The target is RibT, a riboflavin biosynthesis protein from Sinobaca, or possibly one domain of it. The site lies across two helices and the loop and strand that run between them. The binder is a nanobody, with three binding loops called CDR1, CDR2 and CDR3.

Target sequence: MFMKFKPAQRKIAMGLLSYTPEEKSIKLLLETVQKYETESSWELFLWKEKEDIVGVIGIVNETENTVRLQHLCINPSYRGEGLGRKMVEVMQQRLQKNMVPSDAVKSFLESCQQEETQST

Starting nanobody: QVQLQESGGGLVQPGGSLRLSCAASGLISIFGTMSWYRQAPGKERELVATTIFIDGSTQYADSVKGRFTISRDNAKNTVSLQMNSLKPEDTAVYYCNLINDFVGKKTEYWGQGTQVTVSS

Folding the sequences together gives this model.
Amino acid sequence: MFMKFKPAQRKIAMGLLSYTPEEKSIKLLLETVQKYETESSWELFLWKEKEDIVGVIGIVNETENTVRLQHLCINPSYRGEGLGRKMVEVMQQRLQKNMVPSDAVKSFLESCQQEETQST
Amino acid sequence: QVQLQESGGGLVQPGGSLRLSCAASGLISIFGTMSWYRQAPGKERELVATTIFIDGSTQYADSVKGRFTISRDNAKNTVSLQMNSLKPEDTAVYYCNLINDFVGKKTEYWGQGTQVTVSS
């Protein structure tokens, strides 16, 4: 389930964010994490399964009713099980806001939707 | 729970224009799809236009391509249908449709409809 990012969890958060193609360098990862630490509109949440932190969601508050989904990263060992879709939907239910995807997450979200189509 | 409310219908002369709006109340999945349908008396309900929320892509019935434009305002949680170059055969009740796609719950919602009449 979700827990709000704290600076003590920076190492874990950077590890998960590094699965994002745009966040491959340590310099870029530090800049991204710094935004989540210092900019009030940027929020990062960690997803825990039992004892493990296995994913992160990053959002940017744009309006009172809308957030942008900026990061969605999952430990490769937990991919393909519908976790990415679940994380997004649980976060949306928690925030009670509409979500607009950033370009960075669109491909991942499209693959999540295609998996659901095959199951029906 | 989602409720859909259409507006903007009315009487217009051939060649005229109307803009329909569909306001959604409630939480809409990032994986959702909104569409406009229409139904003329004695005919089956037919798809007019669709927009997919993840990538903003649109699809149109052949009979309305080039004349109608579907668009979404994420901040206001509304979808609009701009109808130009209207013809008598466009006369119908227009319905807003939402497929709200949460994990394990794919729910379809309909508005009550708005009448569009194209007559000289």

Residues are numbered sequentially along each chain, not by an antibody scheme. All structures and binding effects here come from computation, not experiment.

On the target, the first helix carries Arg85, Val88, Glu89, Gln92 and Gln93, the loop Gln96 and Lys97, the strand Asn98 to Pro101, and the second helix Leu109, Glu110 and Gln113. The nanobody's CDR1 spans the site, CDR2 faces the second helix and CDR3 faces the first. Each trial makes one or two swaps in the running best, which at first is the starting design.

The first trial puts tyrosine in place of Leu27 in CDR1 and glycine in place of Asp101 in CDR3. Set against the running best, this variant is predicted to be a weaker binder. Tyrosine touches the same target residues as leucine: Gln92, Gln93, Gln96 and Lys97. Glycine keeps a backbone hydrogen bond to the target's Arg85 but has no side chain to continue the salt bridge. That lost charge pair is a plausible cause, though the two swaps are not separated.

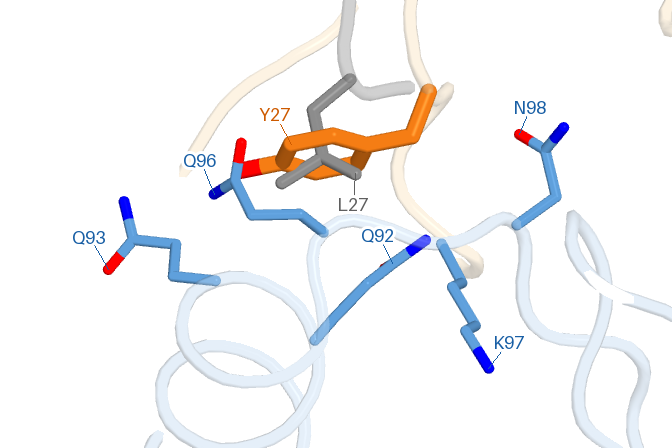
Tyrosine in place of Leu27 near the target's Gln92, Gln93 and Gln96 to Asn98, with the old side chain gray, the new one orange and target residues blue. Throughout, dashed lines are the polar contacts of just the one model drawn; the discussion ignores those that don't recur across predictions.

Grafting valine in place of Ser29 onto CDR1 greatly loosens the predicted grip, and no reliable pose emerges. Serine only grazes the target's Gln92, so its contacts do not explain the result. Perhaps a branched side chain disturbs the loop's shape.

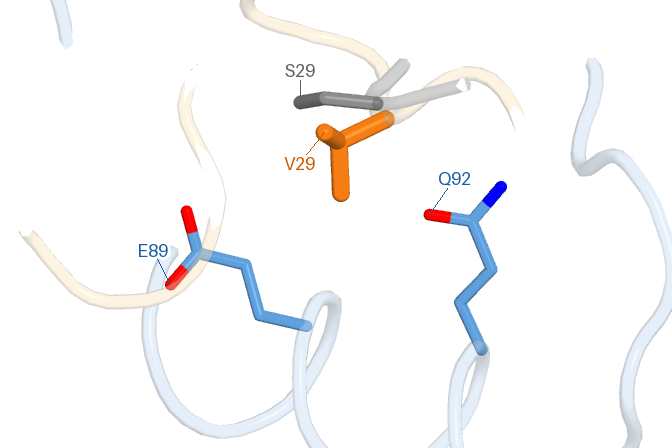
Valine in place of Ser29, with the target's Glu89 and Gln92.

With threonine in place of Ile54 in CDR2 and serine in place of Phe102 in CDR3, modelled affinity stands about level with the running best. Threonine stays against the target's Leu109 and Gln113, giving up contact with Glu110 but hydrogen bonding to Gln113. Serine scarcely reaches the target's Glu89, where phenylalanine rested. Gains and losses may cancel, and the starting design stays.

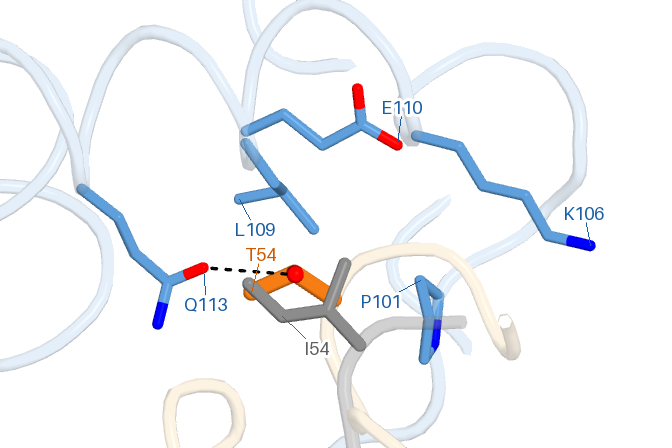
Threonine in place of Ile54, with the target's Pro101, Lys106, Leu109, Glu110 and Gln113.

The variant with valine in place of Ile30 and isoleucine in place of Phe31 is predicted to be a far weaker binder, and cannot be placed on the target with confidence. In the running best, Ile30 lies on the target's Met99 and Pro101, while Phe31 bridges the helices from Arg85 to Leu109, Cys112 and Gln113. Shrinking both CDR1 side chains may leave this central, partly hydrophobic patch underfilled.

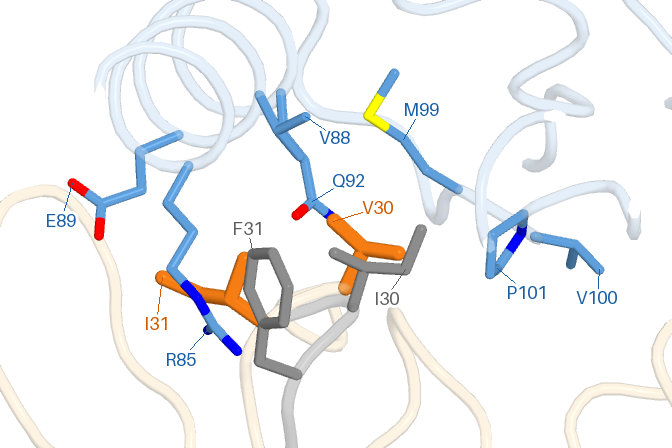
Valine in place of Ile30 and isoleucine in place of Phe31, with the target's Arg85, Val88, Glu89, Gln92 and Met99 to Pro101.

Grafting tyrosine in place of Ile54 and asparagine in place of Asp55 onto CDR2 improves the predicted grip. Tyrosine keeps isoleucine's contacts with the target's Leu109, Glu110 and Gln113 and adds a hydrogen bond to Glu110. Aspartate held a negative charge close to that same glutamate, so neutral asparagine should relieve some repulsion. Either change could account for the gain, and both are carried forward.

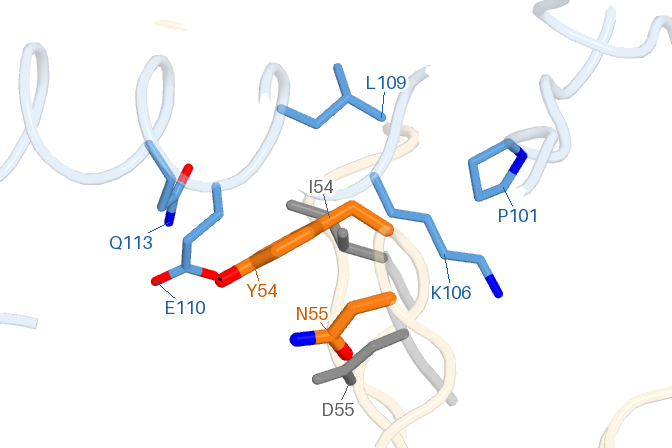
Tyrosine in place of Ile54 and asparagine in place of Asp55, with the target's Pro101, Lys106, Leu109, Glu110 and Gln113.

Computed affinity with lysine in place of Val103 in CDR3 is about level with the running best. Valine's packing on the target's Arg85 and Glu89 goes, and lysine forms no salt bridge despite the nearby glutamate. The backbone hydrogen bond to Glu89 survives, which may be why the swap is tolerated. It is not kept.

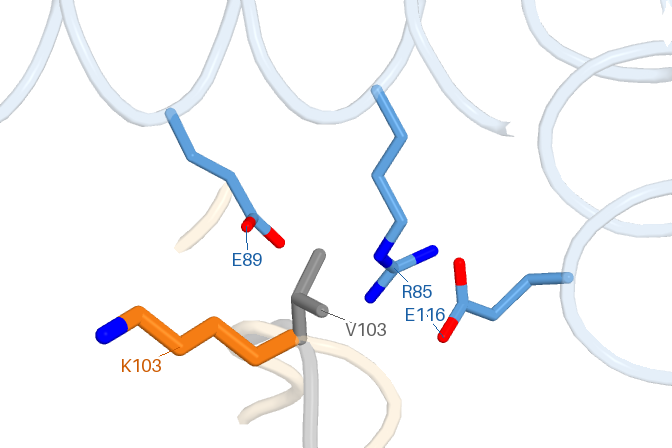
Lysine in place of Val103, with the target's Arg85, Glu89 and Glu116.

The next variant, with aspartate in place of Ile30 and glutamate in place of Asp101, is a far weaker binder in the model and has no dependable pose. Ile30 sits among the target's Leu69, Met99, Pro101 and Leu109, nonpolar surroundings where a charge would be costly to bury. Glutamate keeps the negative charge that pairs with the target's Arg85, but its extra length may spoil the geometry. Either swap could be responsible.

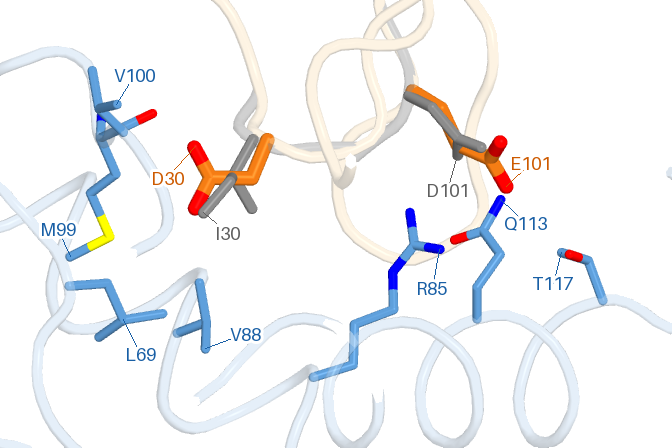
Aspartate in place of Ile30 and glutamate in place of Asp101, laid onto the earlier design's pose with the target's Leu69, Arg85, Val88, Met99, Val100, Gln113 and Thr117.

Putting phenylalanine in place of Leu27 and leucine in place of Ile30 loosens the predicted grip. Phenylalanine touches the target's Gln92 and Gln96 but loses Gln93 and Lys97. Leu30 stays in the hydrophobic patch, exchanging the target's Leu69 for Val88, and gains a backbone hydrogen bond to Gln92. The binder's Asp101 also loses a hydrogen bond to the target's Gln113. Thinner coverage at position 27 may contribute, but neither swap is tested alone.

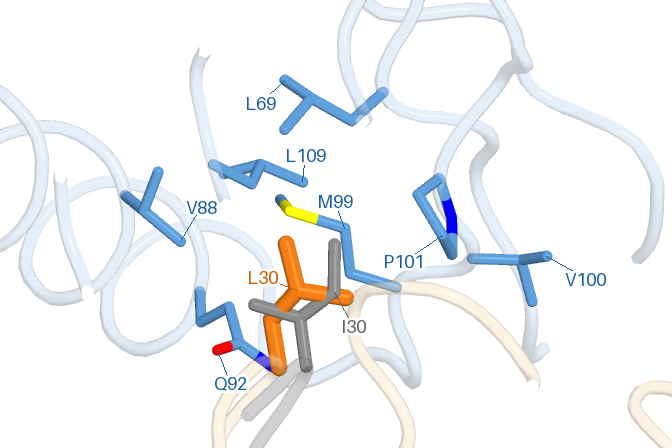
Leucine in place of Ile30, with the target's Leu69, Val88, Gln92, Met99 to Pro101 and Leu109.

After leucine goes in place of Phe31 and alanine in place of Tyr54, expected affinity stands below the running best. Leucine no longer packs against the target's Cys112 or Gln113, although its backbone bonds to the latter. Alanine reaches only the target's Leu109. The binder's Asn55 takes over hydrogen bonding to Glu110, but that apparently cannot make up for removing two rings from the second helix.

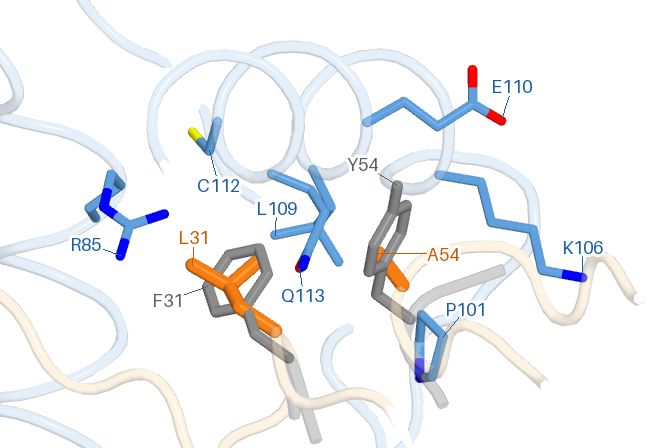
Leucine in place of Phe31 and alanine in place of Tyr54, with the target's Arg85, Pro101, Lys106, Leu109, Glu110, Cys112 and Gln113.

The variant with tryptophan in place of Leu27, set against the running best, is predicted to be a stronger binder. Tryptophan keeps all of leucine's partners on the target, extends to Asn98 and hydrogen bonds to Gln96. Its broad ring can lie along glutamine and lysine side chains while offering a polar NH, which probably suits this polar end of the first helix. The swap is carried forward.

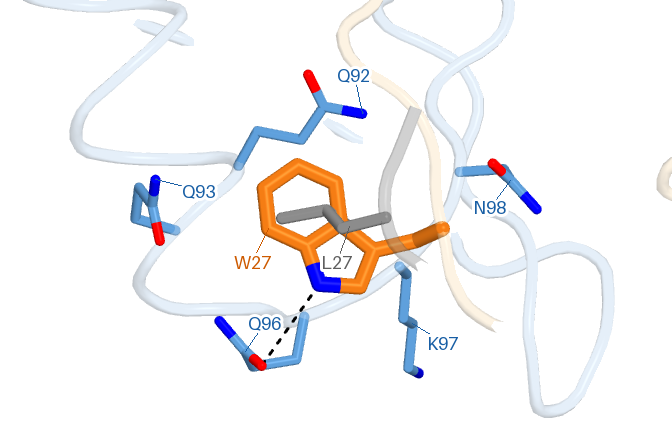
Tryptophan in place of Leu27, with the target's Gln92, Gln93, Gln96, Lys97 and Asn98.

Grafting serine in place of Asp101 onto this design loosens the modelled grip. Serine still hydrogen bonds to the target's Arg85, but the salt bridge and the bond to Gln113 disappear. Since this swap stands alone, it suggests that a neutral hydrogen bond is no substitute for aspartate's charge pair, in keeping with the earlier glycine variant.

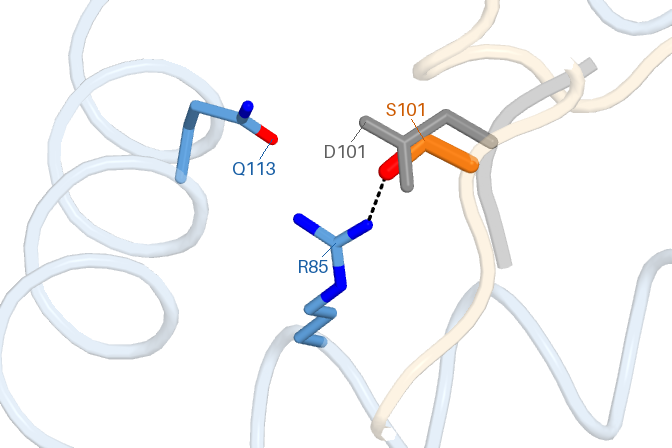
Serine in place of Asp101, with the target's Arg85 and Gln113.

With lysine in place of Trp27 and glutamine in place of Phe102, predicted affinity falls below the running best. Lysine merely brushes the target's Gln93, giving up the ring's broad contact, and glutamine hardly meets Glu89. The binder's Ile28 also loses its backbone bond to the target's Gln92. Phe102 was replaced earlier in a pair with no net cost, so position 27 is the likelier source.

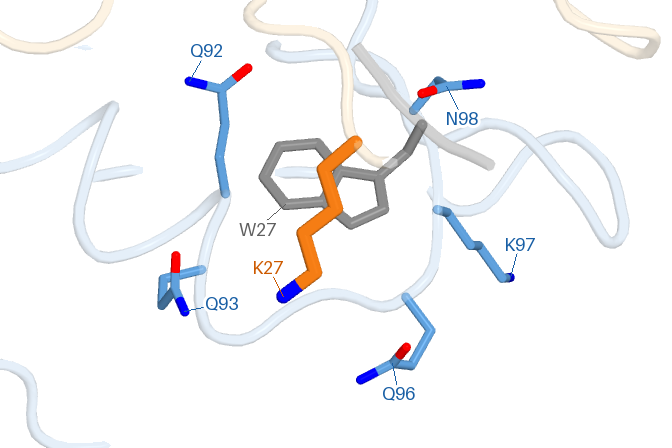
Lysine in place of Trp27, with the target's Gln92, Gln93, Gln96, Lys97 and Asn98.

The variant with asparagine in place of Phe53 in CDR2 and leucine in place of Val103 is computed to be a stronger binder. Phenylalanine only skimmed the target's Pro101, and asparagine makes no lasting contact. Leucine keeps the packing and backbone bond at the target's Glu89 but leaves Arg85. The swapped residues' contacts do not explain the gain, though the binder's Ile30 and Phe31 now both reach the target's Val88, which may mean CDR1 sits more snugly. Both swaps are carried forward.

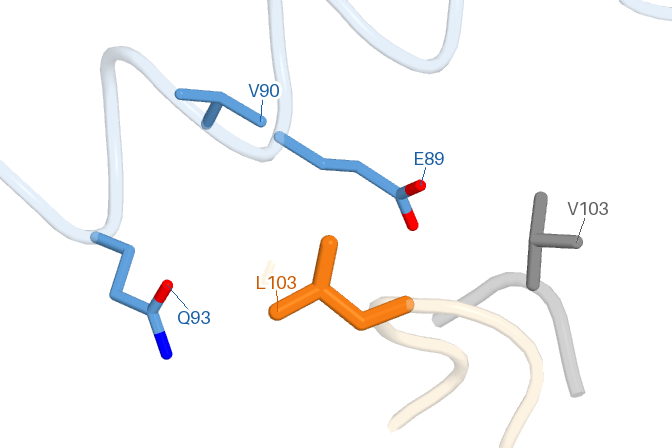
Leucine in place of Val103, with the old binder laid onto the new pose beside the target's Glu89, Val90 and Gln93.

Putting tyrosine in place of Trp27 and lysine in place of Tyr54 sharply loosens the predicted grip. Tyr27 lacks tryptophan's contact with the target's Gln93 and its hydrogen bond to Gln96. Lys54 bonds to the target's Gln113 but loses contact with Glu110, despite their opposite charges. The binder's Phe31 and Phe102 also shed contacts, so the cost may be spread across the interface.

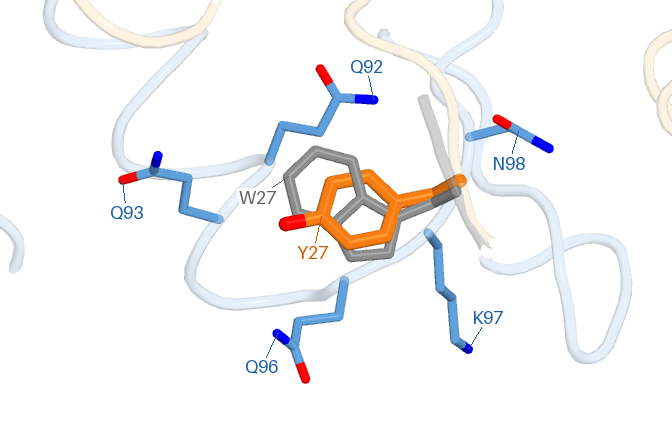
Tyrosine in place of Trp27, with the target's Gln92, Gln93, Gln96, Lys97 and Asn98.

Modelled affinity with leucine in place of Trp27 and serine in place of Thr107 stands far below the running best. Position 107, in CDR3, has no stable contact with the target before or after. Leucine loses the packing on the target's Gln93 and the hydrogen bond to Gln96, which points toward position 27.

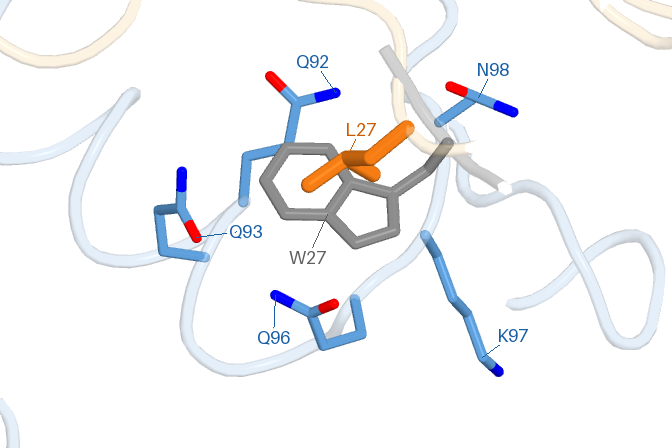
Leucine in place of Trp27 in the variant that also carries Ser107, with the target's Gln92, Gln93 and Gln96 to Asn98.

The variant with only leucine in place of Trp27 is likewise predicted to be a far weaker binder. The same contacts go, and the binder's Phe102 again moves from the target's Glu89 to Gln92. Removing tryptophan is therefore enough for a large drop, without any change at position 107.

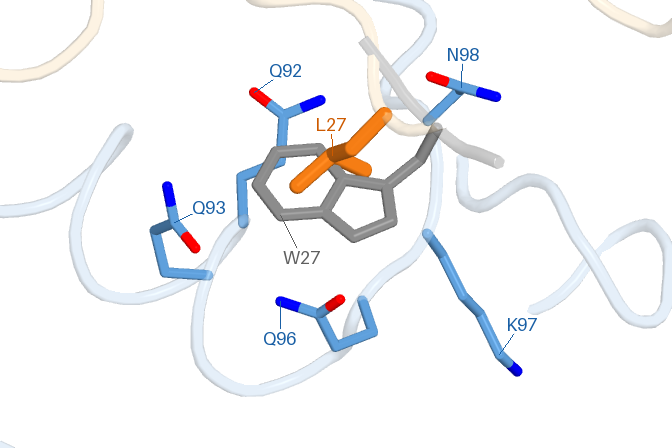
Leucine in place of Trp27 as a single swap, with the target's Gln92, Gln93 and Gln96 to Asn98.

The overall best design carries Trp27, Asn53, Tyr54, Asn55 and Leu103. It is predicted to bind far better than the start, through a confidently modelled interface.

Final nanobody: QVQLQESGGGLVQPGGSLRLSCAASGWISIFGTMSWYRQAPGKERELVATTINYNGSTQYADSVKGRFTISRDNAKNTVSLQMNSLKPEDTAVYYCNLINDFLGKKTEYWGQGTQVTVSS

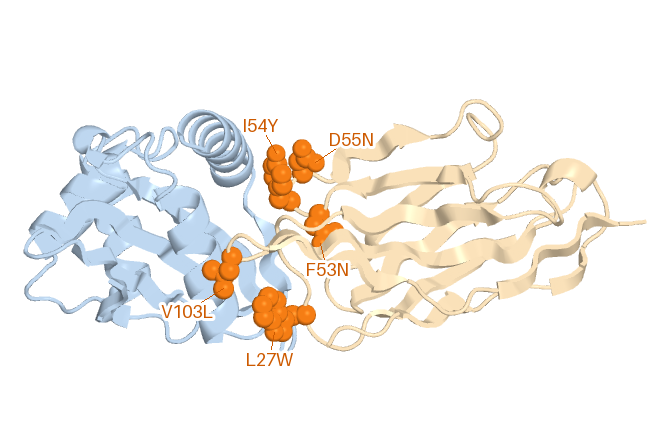
The whole final complex, with the target pale blue, the binder pale orange and side chains that differ from the start as orange spheres.

Against this target, the predictions most clearly favor tryptophan at binder position 27, lying along the target's Gln92, Gln93 and Gln96 to Asn98 and bonding to Gln96, and aspartate at binder position 101, paired with the target's Arg85. They also favor keeping the binder's hydrophobic Ile30 and Phe31 on the patch formed by the target's Val88, Met99, Pro101 and Leu109, though these were only changed in paired swaps. Facing the target's Glu110, they prefer tyrosine at binder position 54 together with a neutral residue at 55. Positions 102 and 103 of the binder seem more forgiving, with the backbone of 103 holding the target's Glu89 throughout, and Leu103 is favored in combination with Asn53. They argue against smaller side chains at binder position 27, neutral ones at 101, valine at 29 and, less certainly, shrinking or charging the hydrophobic center of CDR1.